# Fitting a nanobody to a helical surface of an O-methyltransferase

A surface that mixes oily and charged side chains sets a binder two tasks: to cover the nonpolar groups, and to leave each charge with either water or a polar partner. A largely helical site on an O-methyltransferase from Pseudomonadota posed this problem, with methionine, leucine and phenylalanine lying among glutamates and arginines.

Target sequence: MKEAMTMRLSELKDELARFGAENDGRETERGRRMLNITPDTGEFLSVLVRFGQARRVLEIGTSNGYSTLWLAEAAAAIDGHVTTLESADDKVAMARATFARSGLAAHITLVQRDAGLWLAQAADA

Starting nanobody: QLQLVESGGGLVQAGGSMRLSCAASRNILPYEIGWHRQAPGKQRELVAKIWFFRSKYADSVKGRFTISRDNTKNTVYLQMNSLKVEDTAVYYCAAYDFDLEETYWGQGTQVTVSS

This is the structural model for those sequences.
Amino acid sequence: MKEAMTMRLSELKDELARFGAENDGRETERGRRMLNITPDTGEFLSVLVRFGQARRVLEIGTSNGYSTLWLAEAAAAIDGHVTTLESADDKVAMARATFARSGLAAHITLVQRDAGLWLAQAADA
Amino acid sequence: QLQLVESGGGLVQAGGSMRLSCAASRNILPYEIGWHRQAPGKQRELVAKIWFFRSKYADSVKGRFTISRDNTKNTVYLQMNSLKVEDTAVYYCAAYDFDLEETYWGQGTQVTVSS
């Protein structure tokens, strides 16, 4: 039964950006902050992915998924893929809902891991 | 397993106000949460739903009902003003999980509006 509100990708981005700004304005612990990029930085990253032909993108720090949407939208346009790393349970849960709602989930892999440990394993290979 | 517990229902005179609460067992941010109602002999219908800063209302309740949330308490509220006899129903809290594509339901709370 489809009861969810219809939401365009641009509206989803706006909701996440607004939430991140309001959350970070009151939250004193860094781990509880979203630390989202600005919309202008999102557009810049999109241009870099498209013109740079970056078909395999790694993002460290997913948070609520805001920057991942920018990267994945651009990656989808060039048949690419984004891998994003996040360790915090609550942020992973938010990001999964974000990606499922975005229509971009096929272009995103969310890995719940400590970034330092994941990168150390990748460097040994 | 997300669990939802409604409270705040009861008897109220027409024209009165009442606030329903839906307490969740975990963080509500991943879910689109809403209120549905079912009057005797009728199908369950959407009343209101919220996700982050967006909300949607059934036409029959617009301007009278307000959905809101308190993320620190993992609780969603339905403020019901200018109540009518037609608002009499069992009110259910529901949370939609976009990842699993599943809906979790509370047990419901009775609201009775007397004339």

All structures and outcomes were computed rather than measured, with changes in binding reflecting how a structure prediction model rated each interface. Numbering is sequential along each chain, and every swap was in the nanobody.

## P30->H and F52->L

Predicted binding was far weaker with P30->H and F52->L. In the starting design, P30 in CDR1 rested on target A93, and F52 in CDR2 lay against target L16 and F19. The mutant could not be placed reliably, so contacts offered no explanation.

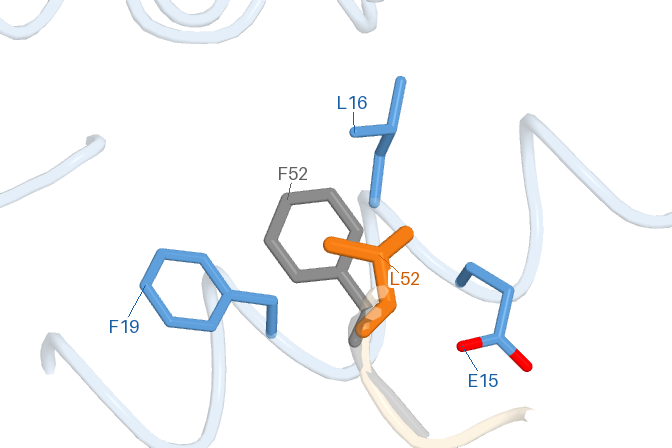
F52->L overlaid on the earlier pose, with the old side chain gray, the new one orange, and target E15, L16 and F19 blue. The close-ups each come from a single predicted structure, whose polar contacts are dashed; a bond that most other predictions lack is treated as absent in the text.

## F53->Y and F98->W

The calculation strongly disfavored F53->Y with F98->W. F53 had lain along target E15, R18, F19 and E22, while F98 in CDR3 met target A4, A97 and R101. Both rings grew and may have been crowded, but no dependable pose emerged.

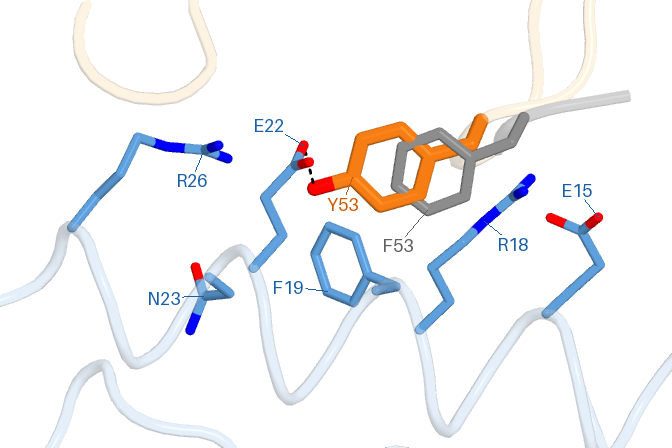
F53->Y beside target E15, R18, F19 and E22.

## F52->L and F53->T

With F52->L and F53->T, predicted affinity increased greatly, and this mutant became the working design. T53 kept the backbone hydrogen bond to target E15 and added another to that residue, still touching target R18 and F19 but no longer E22. L52 stayed on target F19 and exchanged L16 for E15, which binder W51 now also reached.

Threonine offers a carboxylate the hydroxyl that phenylalanine lacks, a plausible source of the gain. Neither swap was tested alone, however, and F52->L had fared very differently beside P30->H.

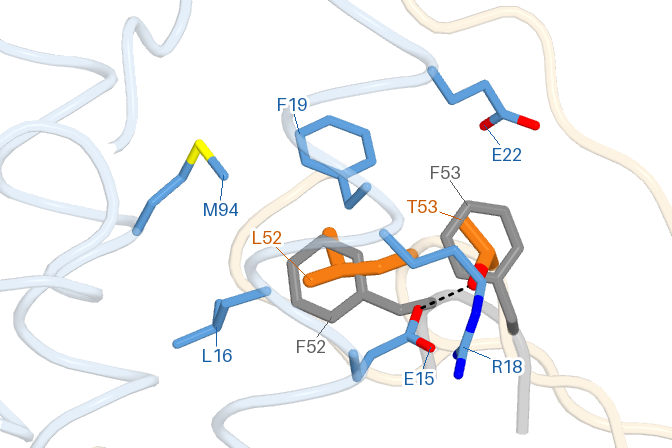
F53->T and F52->L near target E15, L16, R18 and F19.

## E32->G and K56->N

The mutant carrying E32->G and K56->N was predicted to bind more weakly. E32 had formed a salt bridge with target R101 and a hydrogen bond to the backbone of target M5. Glycine only grazed M5, and N56 lost the lysine's contact with it. Either loss could have mattered.

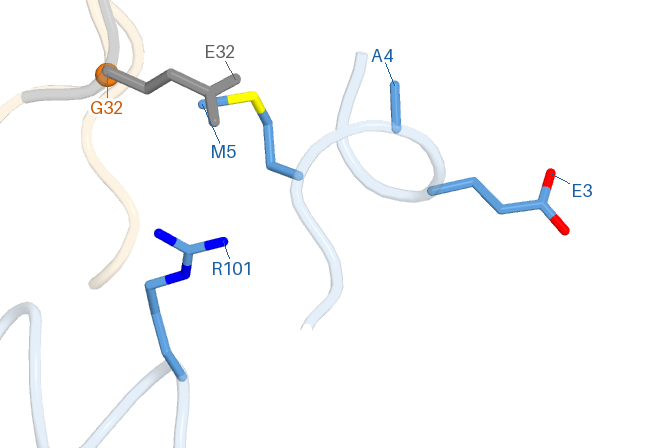
E32->G beside target A4, M5 and R101.

## R54->S and Y96->L

The calculation favored R54->S with Y96->L, and both were carried forward. R54 had touched target M7 and E15, bonding to the latter through its backbone, whereas S54 simply hydrogen-bonded to E15. Binder position 96 moved from target A4 to M5, and binder E101 also settled against M5. A compact donor by the glutamate and better cover for the oily methionine may both have helped.

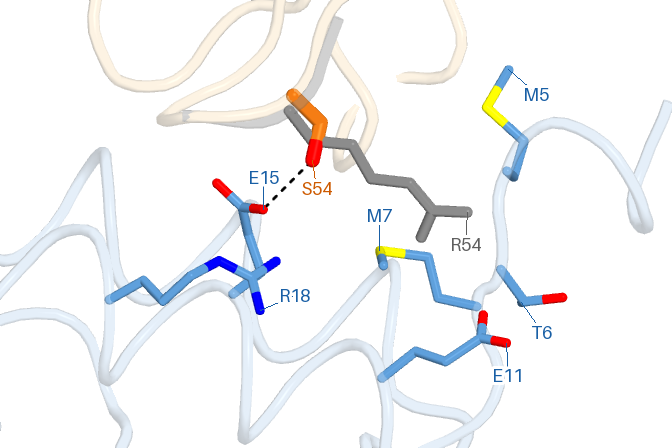
R54->S near target M7, E11 and E15.

## L29->V and F98->L

Predicted affinity decreased sharply with L29->V and F98->L. V29 retained the leucine's partners, target F19 and M94. L98 kept target R101 but traded M5 and A97 for A4 and A100. Binder L96 and E101 also left M5, although binder E32 gained contacts there. This rearrangement suggested that the phenyl ring helped seat CDR3, though the shorter valine may have cost something too.

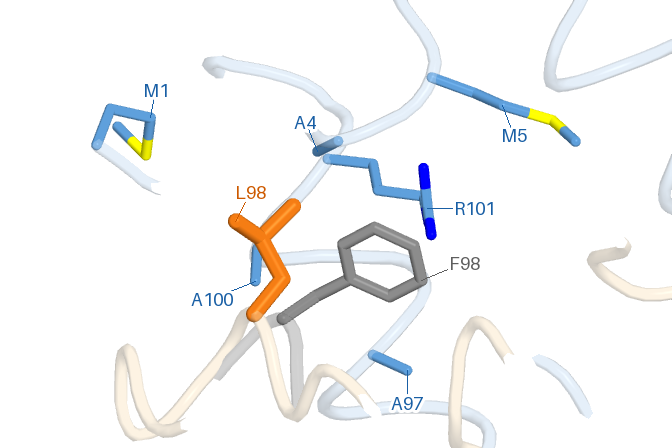
F98->L among target A4, M5, A97, A100 and R101.

## T53->W and E101->D

T53->W with E101->D made the nanobody far less likely to bind, by the model. In the working design, T53 hydrogen-bonded to target E15 and R18, and binder E101 formed a salt bridge with target K2. The new pose was uncertain, but an indole could hardly copy threonine's bonds, and aspartate has less reach than glutamate.

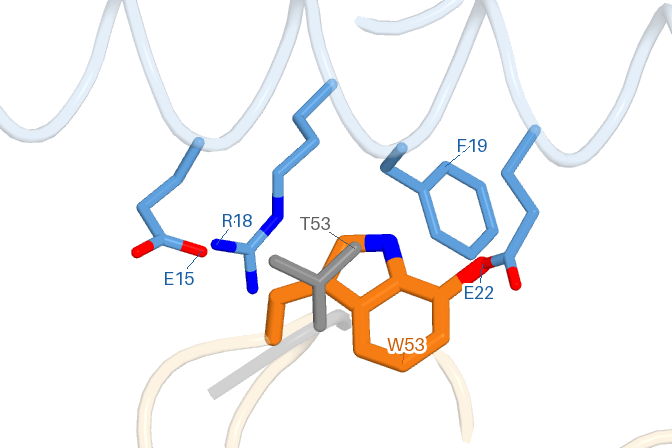
T53->W beside target E15, R18, F19 and E22.

## P30->A and D99->R

Predicted binding was weaker after P30->A and D99->R. P30 had covered target A93 and M94, while alanine reached only A93. R99 touched target R96 as the aspartate had, bringing like charges together. Binder F98 lost target A97, although S54 gained a backbone hydrogen bond to target E15. Thinner packing and repulsion were both reasonable explanations.

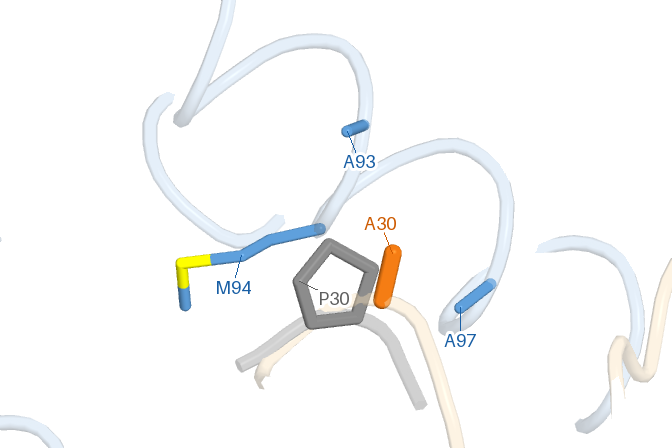
P30->A near target A93, M94 and A97.

## P30->Y and F98->W

P30->Y and F98->W were heavily disfavored by the calculation. Proline had fitted against target A93 and M94, and phenylalanine against target M5, A97 and R101. No trustworthy pose remained, so a shortage of room for the larger rings was only an inference.

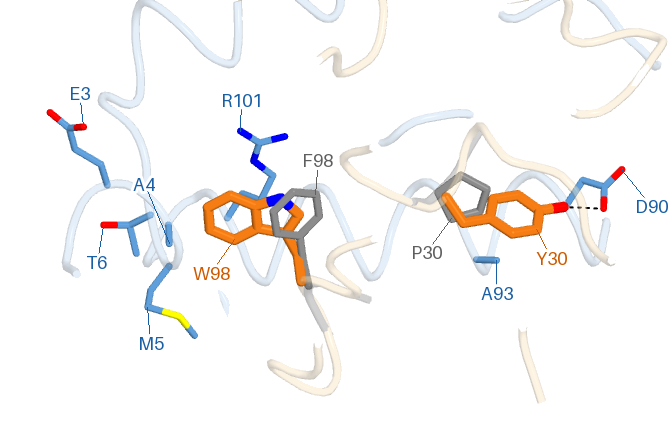
F98->W and P30->Y with target M5, D90, A93 and R101.

## P30->M and L52->W

With P30->M and L52->W, the nanobody was predicted to bind far more weakly. W52 kept target E15 and F19 and added L16, N64 and M94, while binder W51 gained target A97. However, M30 lost target M94, L29 lost target F19, T53 stopped packing against target R18, and F98 left target A97. The indole seemed to win its contacts at its neighbors' expense.

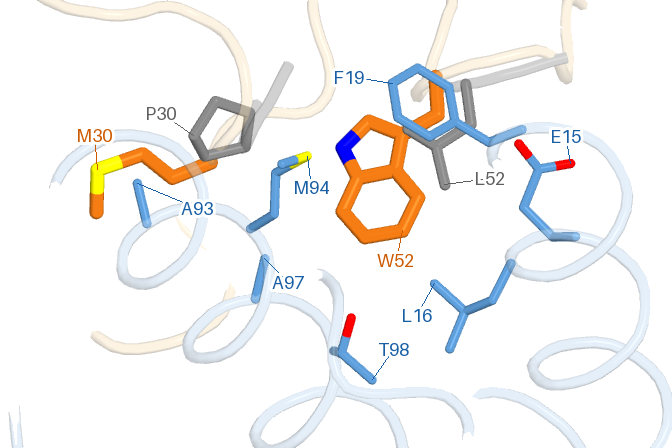
L52->W and P30->M among target E15, L16, F19, A93 and M94.

## L52->W and E101->W

Pairing L52->W with E101->W greatly decreased predicted affinity. L52 had lain against target E15 and F19, and binder E101 had paired with target K2. The model could not settle on a placement, but the swaps added considerable bulk and removed the charge needed for that salt bridge.

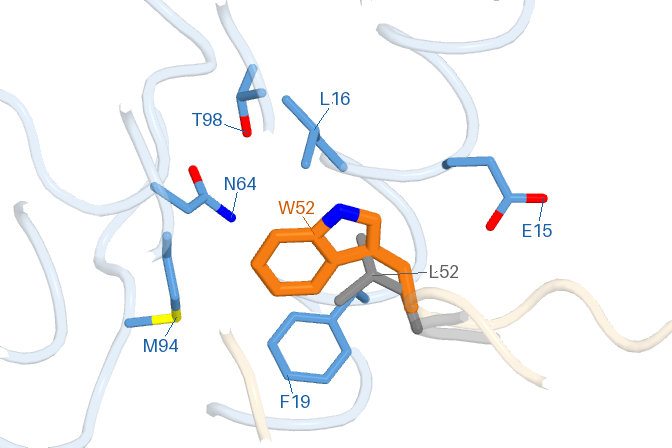
L52->W near target E15, L16, F19 and M94.

## N27->Y and L52->N

Binding was much less likely, by the model, with N27->Y and L52->N. N27 had only brushed target D90. Asparagine at binder position 52 resembled leucine in size but presumably suited the ring of target F19 less well. Without a credible pose, the blame could not be divided.

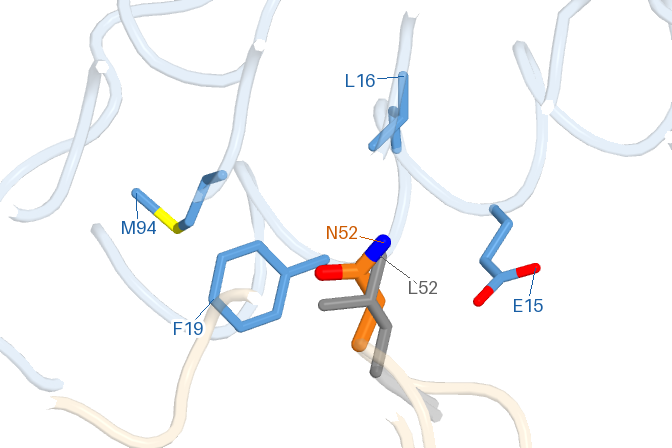
L52->N beside target E15, L16, F19 and M94.

## L29->I and E101->Y

The calculation disfavored L29->I with E101->Y. I29 still touched target F19 and M94. Binder Y101 lay against target K2 and M5, but the salt bridge to K2 was gone. Packing may have been a poor substitute for charge pairing, although isoleucine's different branching could also have contributed.

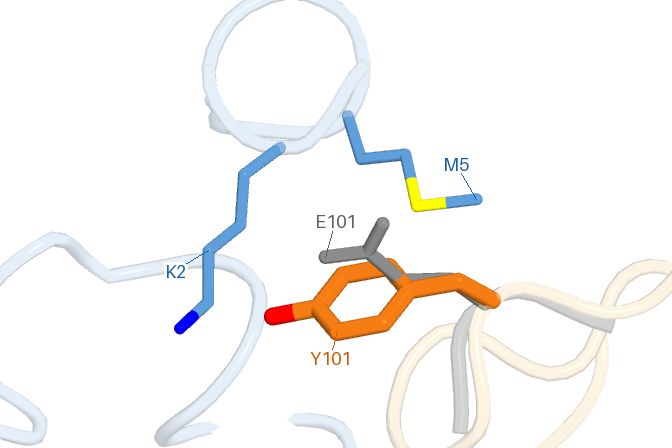
E101->Y beside target K2 and M5.

## P30->T and F98->Y

Predicted binding became far weaker with P30->T and F98->Y. Each swap added a hydroxyl where the contacts had been largely nonpolar, at target A93 and M94 for P30 and around target M5 and A97 for F98. Burying an unpaired hydroxyl is costly, but the pose was too uncertain to show this.

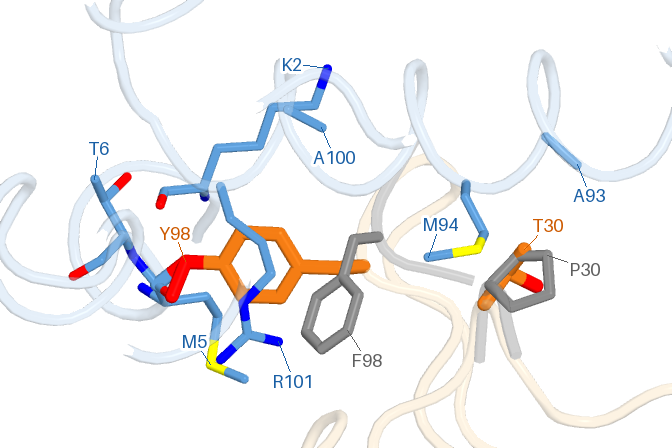
F98->Y and P30->T with target M5, A93, M94 and R101.

## L52->A and S54->H

L52->A and S54->H brought a steep decrease in predicted affinity. Alanine probably covered less of target F19 than leucine had, and histidine may not have reproduced the serine's bond to target E15. No reliable structure was available to check either idea.

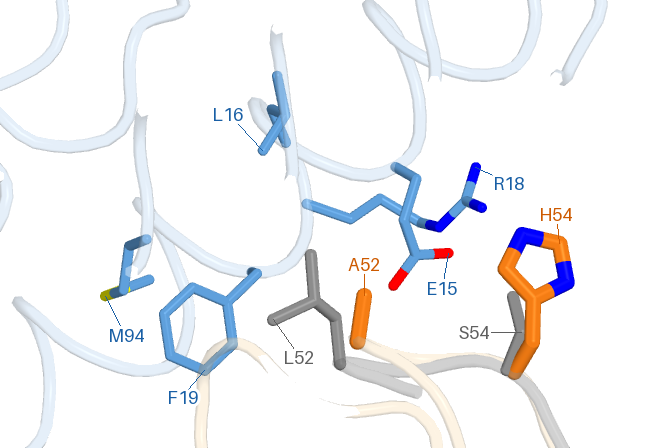
L52->A and S54->H overlaid on the earlier pose, near target E15, R18 and F19.

## P30->W and E101->M

The mutant with P30->W and E101->M was predicted to bind much more weakly. W30 kept target A93 and M94 and added D90. Binder M101 stayed on target M5 without the salt bridge to K2, and F98 lost target A97. The extra contact apparently did not offset these losses.

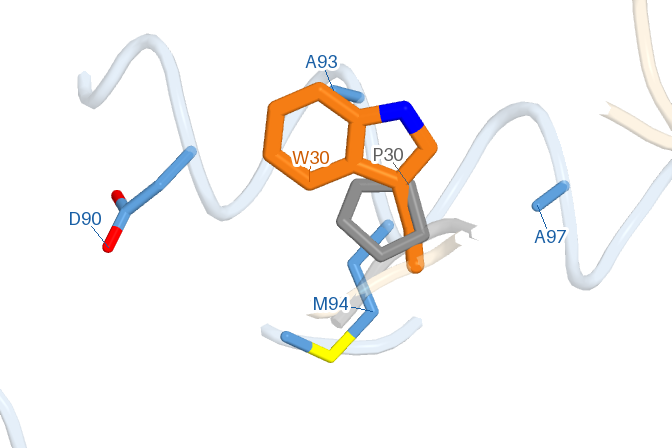
P30->W beside target D90, A93, M94 and A97.

## L52->R and T53->D

The calculation strongly disfavored L52->R with T53->D. Arginine put a charge where leucine had met target F19, and aspartate replaced a hydrogen-bond donor to target E15 with a like charge. Repulsion was plausible, although the binding geometry remained unresolved.

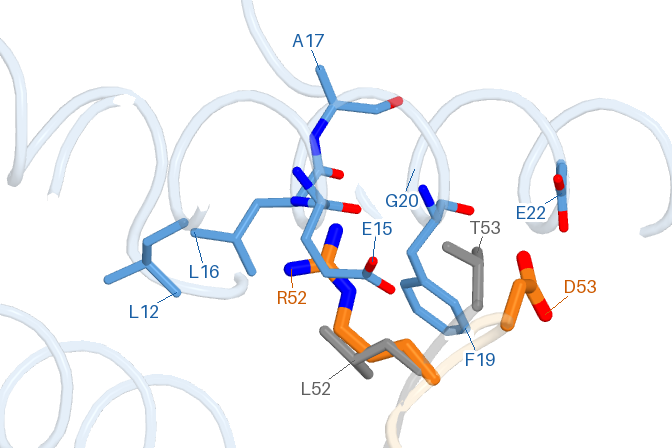
T53->D and L52->R overlaid on the earlier pose, near target E15, F19 and E22.

## W51->V and F98->E

W51->V and F98->E left the nanobody far less likely to bind, by the model. W51 had spanned target M7, L12, E15 and R101, and F98 had met the same arginine. The mutant found no convincing pose, and any attraction between glutamate and arginine presumably fell short of replacing two aromatic surfaces.

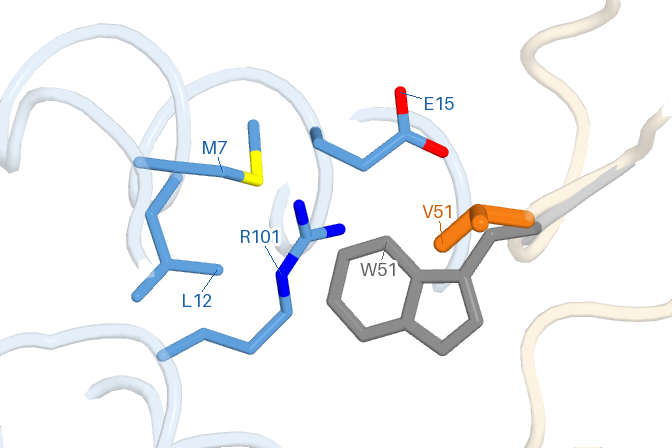
W51->V overlaid on the earlier pose, with target M7, L12, E15 and R101.

## The resulting design and the target's preferences

The best design carried F52->L, F53->T, R54->S and Y96->L. It was predicted to bind far more tightly than the start, with moderate confidence in the modelled interface.

Final sequence: QLQLVESGGGLVQAGGSMRLSCAASRNILPYEIGWHRQAPGKQRELVAKIWLTSSKYADSVKGRFTISRDNTKNTVYLQMNSLKVEDTAVYYCAALDFDLEETYWGQGTQVTVSS

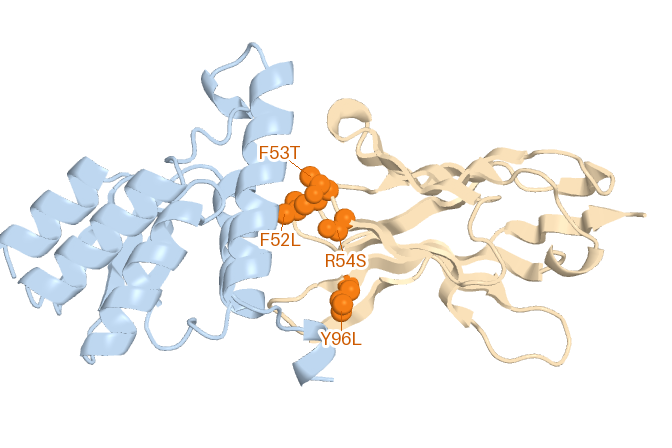
The final complex, with the target pale blue, the nanobody pale orange, and side chains that differ from the start as orange spheres.

The predictions favored a binder with nonpolar side chains of matched size: L29 and L52 on target F19, P30 on target A93 and M94, W51 across target M7 and L12, and L96 and F98 around target M5. They paired these with small hydroxyl groups, T53 and S54, at target E15, and with acidic residues, D99 and E101, beside target R96 and K2 respectively.

They disfavored mutants that put larger rings at binder positions 30, 52, 53 or 98, made position 52 polar, shrank W51 or F98, or removed a salt bridge. Because the swaps came in pairs, each single-position preference remained an inference. Overall, the predictions favored matching size and polarity over simply adding contacts.